Side-chain replacements in a nanobody designed against an anti-sigma factor antagonist

The target, an anti-sigma factor antagonist from Alphaproteobacteria, has the sequence: MEYQVDVKEDVFEAKLSEKITFSDLDGFREMVKRMVASHSENNIVDLSAVEFIDSAGLGMLLLARDEISKTSANLTLRSPQGQVKRMFSVARFDQMFEIDNS

The starting nanobody has the sequence: EVQLVESGGRLVRTGGSLRLSCAASGRNISGYLVGWFRQAPGKEREVVAAIFGSVDSKWHADFVKGRFTISRDNAKNTVYLQMNSLKPEDTAVYYCAALKVSPGEQIPSLYWGQGTQVTVSS

Structure prediction before any mutation:
């Protein structure tokens, strides 16, 4: 997993790429800590460049949701594609997350 | 291959408590995303809670937050749903599901239990 962060007032955007798997746990946790520490009202995880997610990756997204839910901020998952979009459908992430399919 | 068997569903009064169990066999489910779902007659199946043990993450739907708690016992290969302060609108068949996506797979392995009926009376 690679990611790029763009922080503007009230918006923290993380654009992820490649794969989200168990080996990415430490890097993903650091990203979430940065997200919380930014105190942004709107937090976006852009998945448009993510090619693959395994079940550990799905669990990491649940971790991010749990951490953000302890604040007054929002979390949006943006543009899941291909295999990631299929996994979100199977896991019913539409019932768990705000998803922007733009 | 994984088999899931739910148990613990029964009739209870409003305000009561239940613990549902999802016992797994065949494989260790600690590497799976495990969820509790419910379906009332004529309604869409909805997710209630989820747990992924390898990263110690849990999720609960807002409509049960503070009342229901998902947990696991790895020694028994079992996931639980503790249900407190039950309301008539919690009446449904409760299902557990286990999901695993292996590297390179386009279609996940998804296993469902048969369901257990929870009925909450006024």
């Amino acid at each position: 997993m690679e990611y790029q962060v763009d922080v503007k007032e009230d918006v923290f955007e993380a654009k992820l790429s490649e794969k989200i798997t168990f080996s990415d746990l430490d890097g993903f946790r650091e990203m979430v800590k940065r997200m919380v520490a930014s105190h942004s009202e709107n937090n976006i995880v852009d998945l448009s460049a993510v090619e693959f997610i395994d079940s550990a990756g799905l669990g990491m997204l649940l971790l991010a949701r749990d951490e953000i839910s302890k604040t007054s901020a929002n979390l949006t998952l943006r543009s899941p594609q291909g295999q990631v979009k299929r996994m979100f459908s199977v896991a019913r992430f539409d019932q768990m997350f705000e998803i922007d399919n733009s | 291959e994984v088999q899931l068997v739910e148990s613990g569903g029964r009739l209870v009064r409003t305000g009561g408590s239940l613990r549902l169990s999802c016992a797994a066999s065949g494989r260790n489910i600690s590497g799976y995303l495990v969820g509790w779902f419910r379906q009332a007659p004529g309604k869409e199946r909805e997710v209630v809670a989820a747990i992924f043990g390898s990263v110690d993450s849990k999720w609960h739907a807002d409509f049960v937050k503070g009342r229901f708690t998902i947990s696991r016992d790895n020694a028994k290969n079992t996931v639980y749903l503790q249900m407190n302060s039950l309301k008539p609108e919690d009446t449904a068949v409760y299902y557990c599901a286990a999901l695993k996506v292996s590297p390179g797979e386009q279609i996940p392995s998804l296993y469902w239990g048969q369901g257990t009926q929870v009925t909450v009376s006024s």

The site is mostly helical, running along target residues Ser55 to Arg65 and Met87 to Met96, with target Phe52 and Asp54 on an adjoining loop. The binder meets it with all three complementarity-determining regions (CDRs) and with framework residues Phe37, Arg45 and Val47. Numbering is sequential along each chain and follows no antibody scheme. Every structure and outcome here is a computed prediction, untested by experiment. Each mutant is made from, and compared with, the best design so far, called the baseline.

The first mutant, K100S/S102G in CDR3, is a poorer predicted binder and is set aside. Before and after, binder position 100 only grazes target Ser55, and position 102 target Phe52. Binder Gln106 gains a backbone hydrogen bond to target Arg86 and binder Leu110 reaches target Val90, so the contacts do not explain the decline.

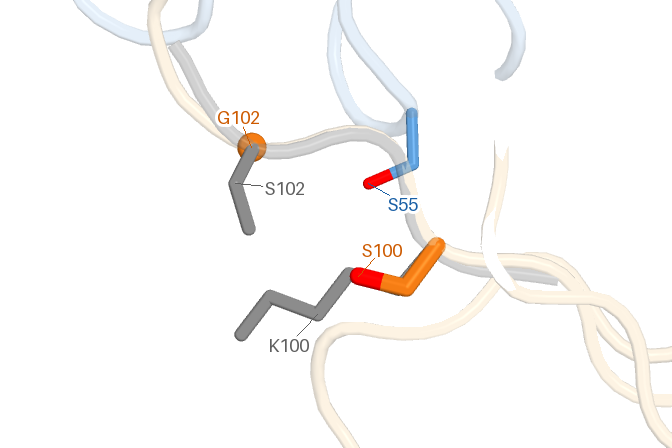
K100S/S102G near target Ser55, with old side chains in gray, new ones in orange and target residues in blue. Each close-up shows one of several predicted models, with close polar atoms joined by dashes; only those that persist from model to model count as bonds in the text.

S54L, in CDR2, has a large positive predicted effect and gives a new baseline. The serine hardly reaches target Phe22, whereas leucine rests against it. Covering an aromatic ring with a nonpolar side chain probably supplies the gain, which comes despite a lost hydrogen bond between binder Gln106 and target Arg86.

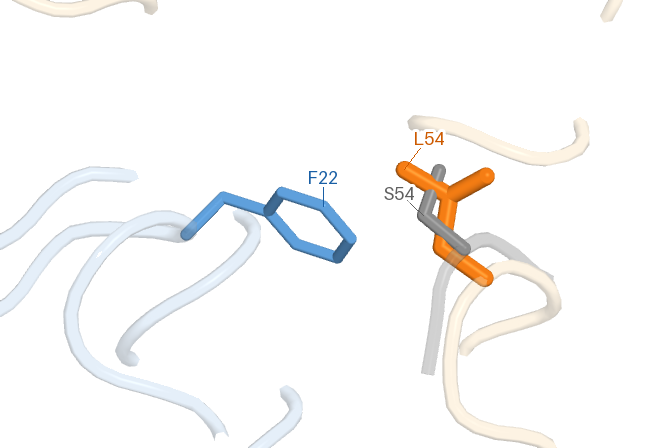
S54L beside target Phe22.

S57W/W59Y/L99I/E105K is predicted to be very harmful, leaving no reliable model of the complex. In the baseline, binder Ser57 hydrogen-bonds to the backbone of target Gly59 and lies against target Leu62 and Leu63. Tryptophan may be too large there, but binder Trp59 and Leu99 also make packing contacts, so no single replacement can be blamed.

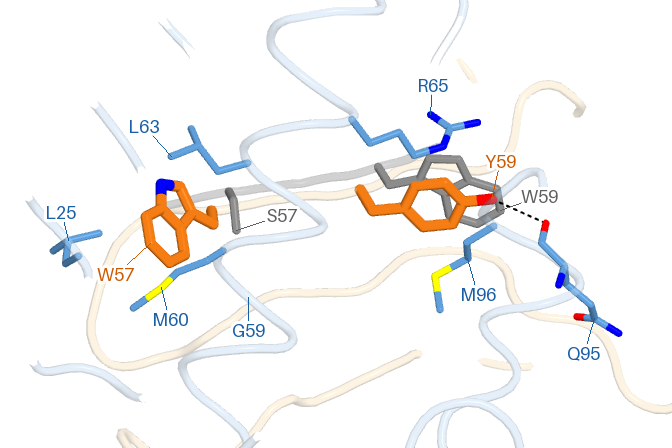
S57W/W59Y with target Leu25, Gly59, Met60, Leu63, Arg65, Gln95 and Met96.

The CDR3 mutant L99V is a much poorer predicted binder. Leucine spans target Val90 and Ala91, while the shorter valine keeps only Val90, and binder Val101 loses a backbone hydrogen bond to target Ser55. Nonpolar character alone seems insufficient here without the reach and shape of leucine.

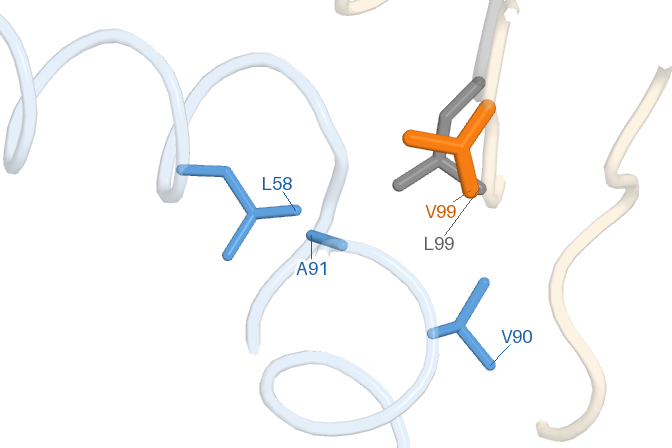
L99V with target Leu58, Val90 and Ala91.

For L33V/F52L/V101I/G104P, the predicted effect is strongly negative, and the binder cannot be placed with confidence. The replacements alter packing residues in every CDR: binder Leu33 on target Leu58 and Leu62, binder Phe52 on target Ser55, Ala56 and Gly59, and binder Val101 on target Phe52, Asp54 and Met87. Their separate effects are unknown.

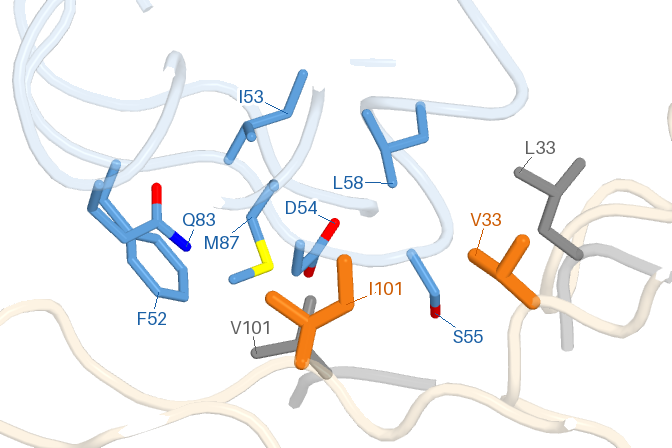
L33V/V101I among target Phe52, Asp54, Ser55, Leu58 and Met87.

F52Y/P103E is a better predicted binder, and both replacements are carried forward. In CDR2, tyrosine covers the same target residues as phenylalanine did. In CDR3, proline only skims the target loop, whereas glutamate leans on target Phe52 and forms a salt bridge with target Lys19. That charge pair is a plausible source of the gain, although neither replacement is tested alone.

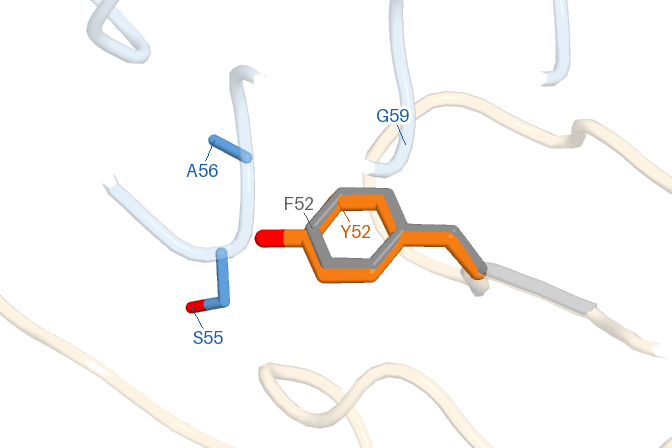
F52Y against target Ser55, Ala56 and Gly59.

K100L is predicted to be very harmful. Neither side chain does more than brush target Ser55, but contacts shift elsewhere. Although some are gained, binder Gly31 loses a backbone hydrogen bond to target Ser55, and binder Val101 and Glu103 lose their packing with target Ser55 and Phe52, respectively. The cost may therefore be indirect, arising from how the loops sit.

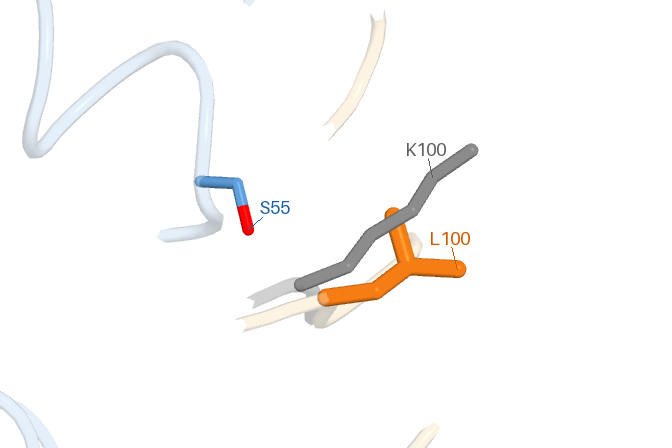
K100L near target Ser55.

V55L, in CDR2, is predicted to be harmless, but brings no gain and is not kept. Both side chains touch target Leu25, and leucine exchanges target Leu63 for Gly59 and Met60. One set of nonpolar contacts appears about as good as the other.

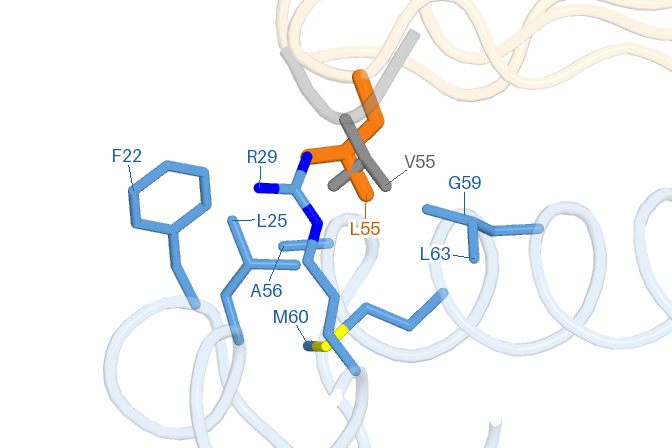
V55L among target Phe22, Leu25, Gly59, Met60 and Leu63.

With L33F, in CDR1, the predicted effect is strongly negative. The ring keeps leucine's contacts with target Leu58 and Leu62 and adds target Gly59, Ala91, Phe93 and Met96, while binder Val101 stops packing against target Ser55. Touching more residues need not mean fitting better, and the larger side chain may crowd the interface.

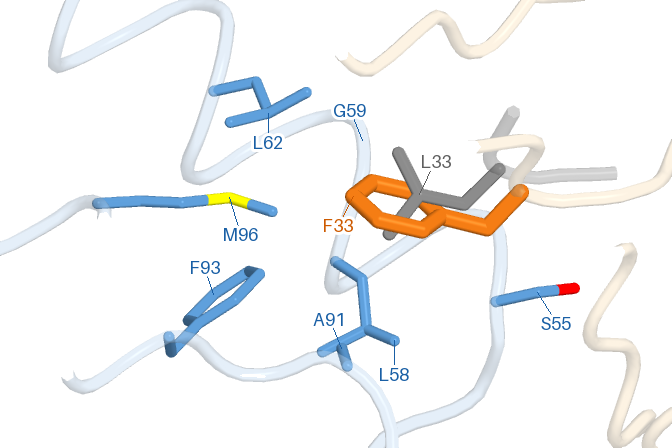
L33F surrounded by target Leu58, Gly59, Leu62, Ala91, Phe93 and Met96.

L99H is a poorer predicted binder. Like valine, histidine holds target Val90 but gives up Ala91, and contacts with target Ser55 again suffer, here those of binder Gly31 and Val101. A polar ring probably matches this nonpolar patch less well than leucine does.

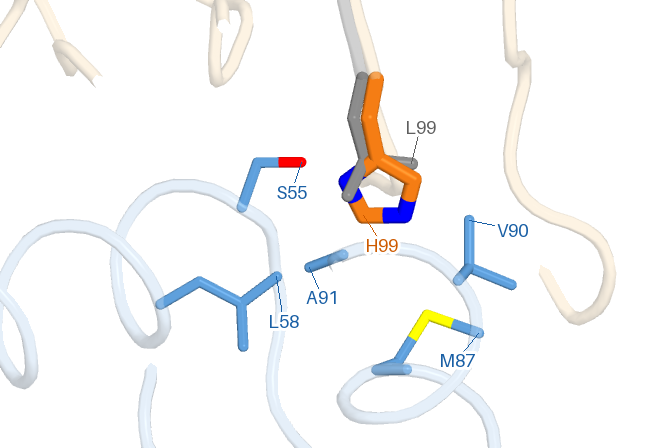
L99H with target Ser55, Leu58, Met87, Val90 and Ala91.

L33E/L54M/V55F/S102I has a large negative predicted effect and yields no dependable binding arrangement. Glutamate would put a charge where binder Leu33 meets target Leu58 and Leu62, and phenylalanine would add bulk where binder Val55 meets target Leu25 and Leu63. Either could be costly, but this mutant cannot separate them from the other replacements.

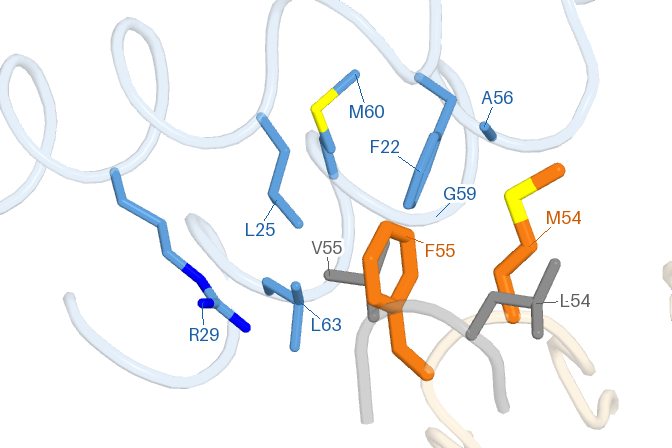
L54M/V55F with target Phe22, Leu25, Arg29, Met60 and Leu63.

The predicted effect of S102T is neutral, and the baseline stands. Serine lightly touches target Phe52 and Asp54, and threonine only the former, so the added methyl group seems to find little to do.

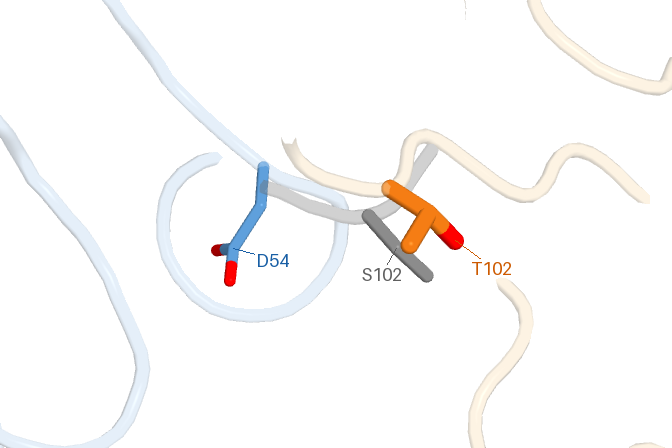
S102T near target Asp54.

Y52Q/S57A/S102T/E105N is predicted to be helpful and becomes the baseline. Binder Gln52 keeps the contacts with target Ser55, Ala56 and Gly59, so a ring appears unnecessary. Binder Ala57 gives up serine's hydrogen bond but sits against target Gly59 and Leu63, while Thr102 and Asn105 make little or no contact. Binder Val55, Trp59 and Val101 gain packing with target Phe22, Leu62 and Phe52, respectively. Smaller CDR2 side chains may let the binder settle closer, though the credit belongs to the whole set.

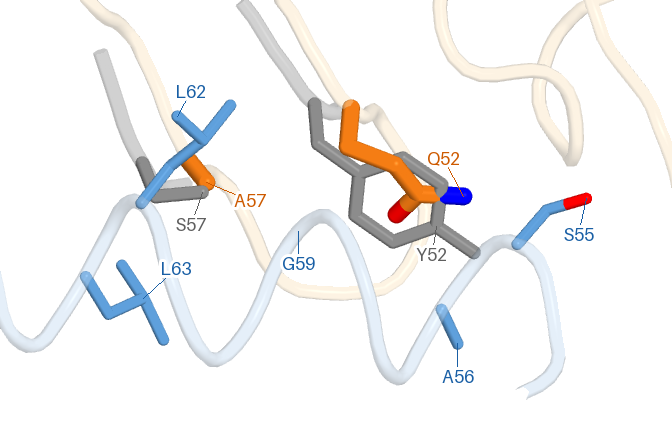
Y52Q/S57A along target Ser55, Ala56, Gly59, Leu62 and Leu63.

W59D/L99F/Q106V/L110M is a much poorer predicted binder, whose position on the target is uncertain. In the baseline, binder Trp59 lies across target Leu62, Arg65 and Met96, a surface that a short, charged aspartate could hardly cover. The change at binder Leu99, already seen to be sensitive, may matter as much.

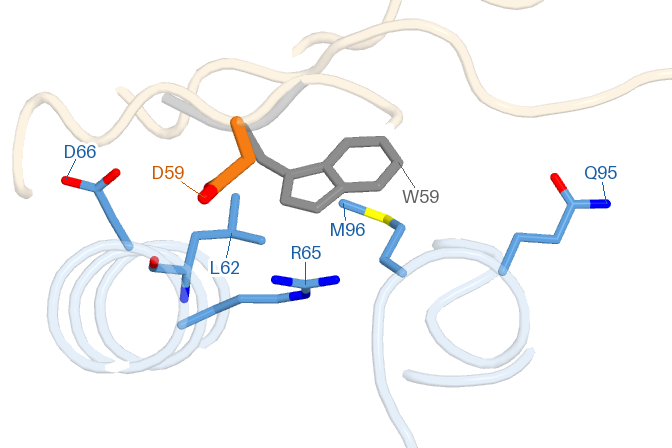
W59D, with the mutant laid onto the baseline's pose, beside target Leu62, Arg65, Asp66, Gln95 and Met96.

K100Y/L110V, in CDR3, is neutral in the predictions and is not adopted. Valine preserves leucine's contact with target Val90. Tyrosine, like lysine, scarcely meets target Ser55, to which binder Leu99 gains a backbone hydrogen bond. Position 100 can thus do without its charge in this setting, so charge loss alone is an unlikely explanation for K100L.

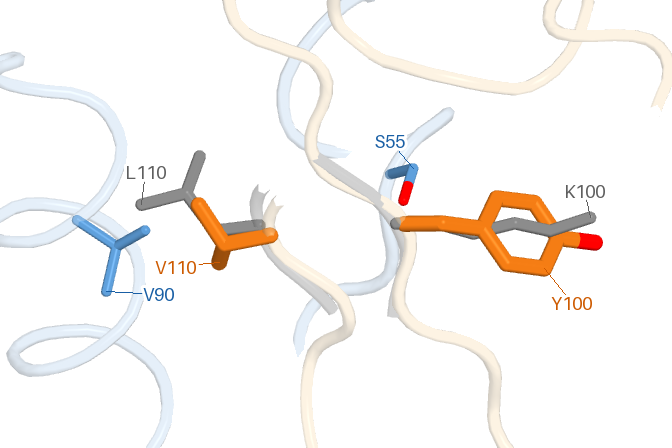
K100Y/L110V with target Ser55 and Val90.

Q52K is predicted to be very harmful, and no trustworthy complex emerges. Phenylalanine, tyrosine and glutamine, all uncharged, each lie against target Ser55, Ala56 and Gly59. Lysine would probably bury a positive charge on a helix face that has no opposite charge among these residues.

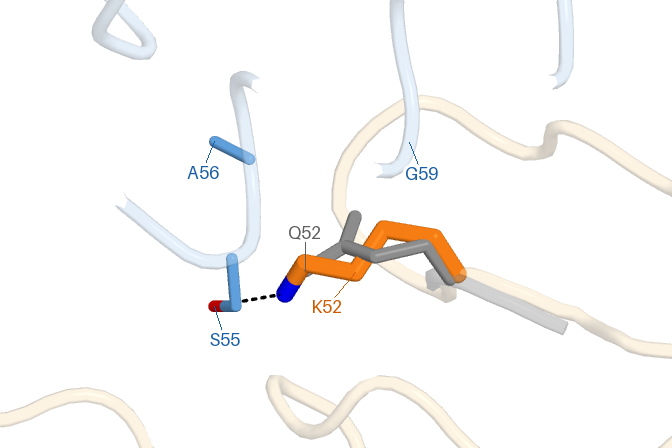
Q52K at target Ser55, Ala56 and Gly59.

Q106P, in CDR3, is predicted to be harmless and leaves the baseline unchanged. Glutamine rests on target Phe52 and proline only just reaches it, which suggests that this contact contributes little.

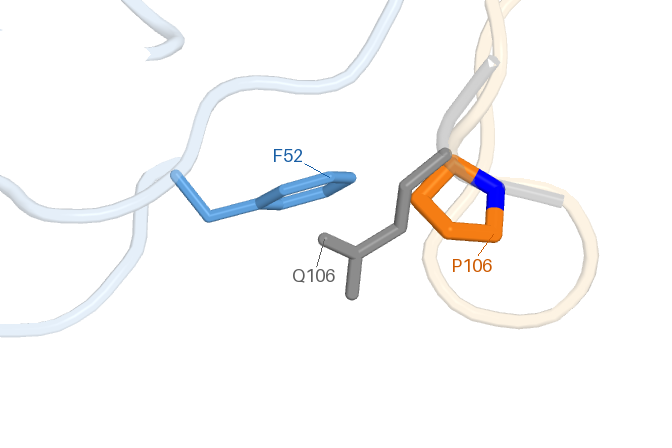
Q106P beside target Phe52.

The best design overall carries F52Q/S54L/S57A/S102T/P103E/E105N. It is a much better predicted binder than the starting nanobody, and its interface is modelled with confidence.

Its sequence is: EVQLVESGGRLVRTGGSLRLSCAASGRNISGYLVGWFRQAPGKEREVVAAIQGLVDAKWHADFVKGRFTISRDNAKNTVYLQMNSLKPEDTAVYYCAALKVTEGNQIPSLYWGQGTQVTVSS

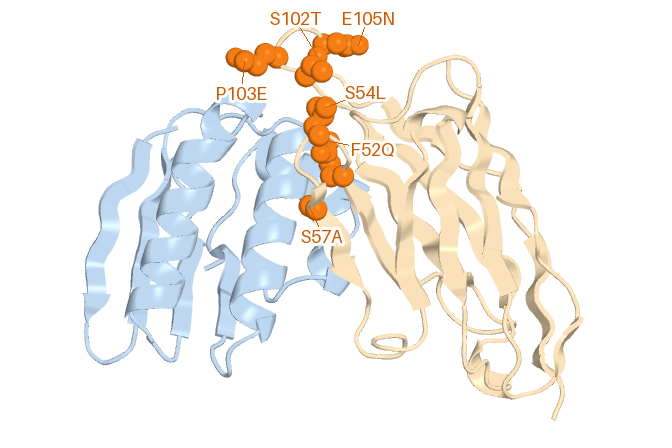
The final complex, with the target in pale blue, the binder in pale orange and the side chains that differ from the start as orange spheres.

For this target, the predictions favor nonpolar side chains of closely matched size. In the binder, these are Leu54 on target Phe22, Leu33 on target Leu58, Leu99 across target Val90 and Ala91, and valine or leucine at position 55 near target Leu25. Binder Trp59 and Val101 also carry the interface, although neither is replaced alone, and the framework meets target Arg92, Gln95 and Met96. On the evidence of combined replacements, a small side chain suits binder position 57, and glutamate at 103 suits the neighbourhood of target Lys19. Binder position 52 accepts an aromatic ring or a neutral amide, while positions 102, 106 and 110 tolerate some variation. The predictions argue against lysine at 52, phenylalanine at 33, valine or histidine at 99, and leucine at 100, even though that last position hardly touches the target.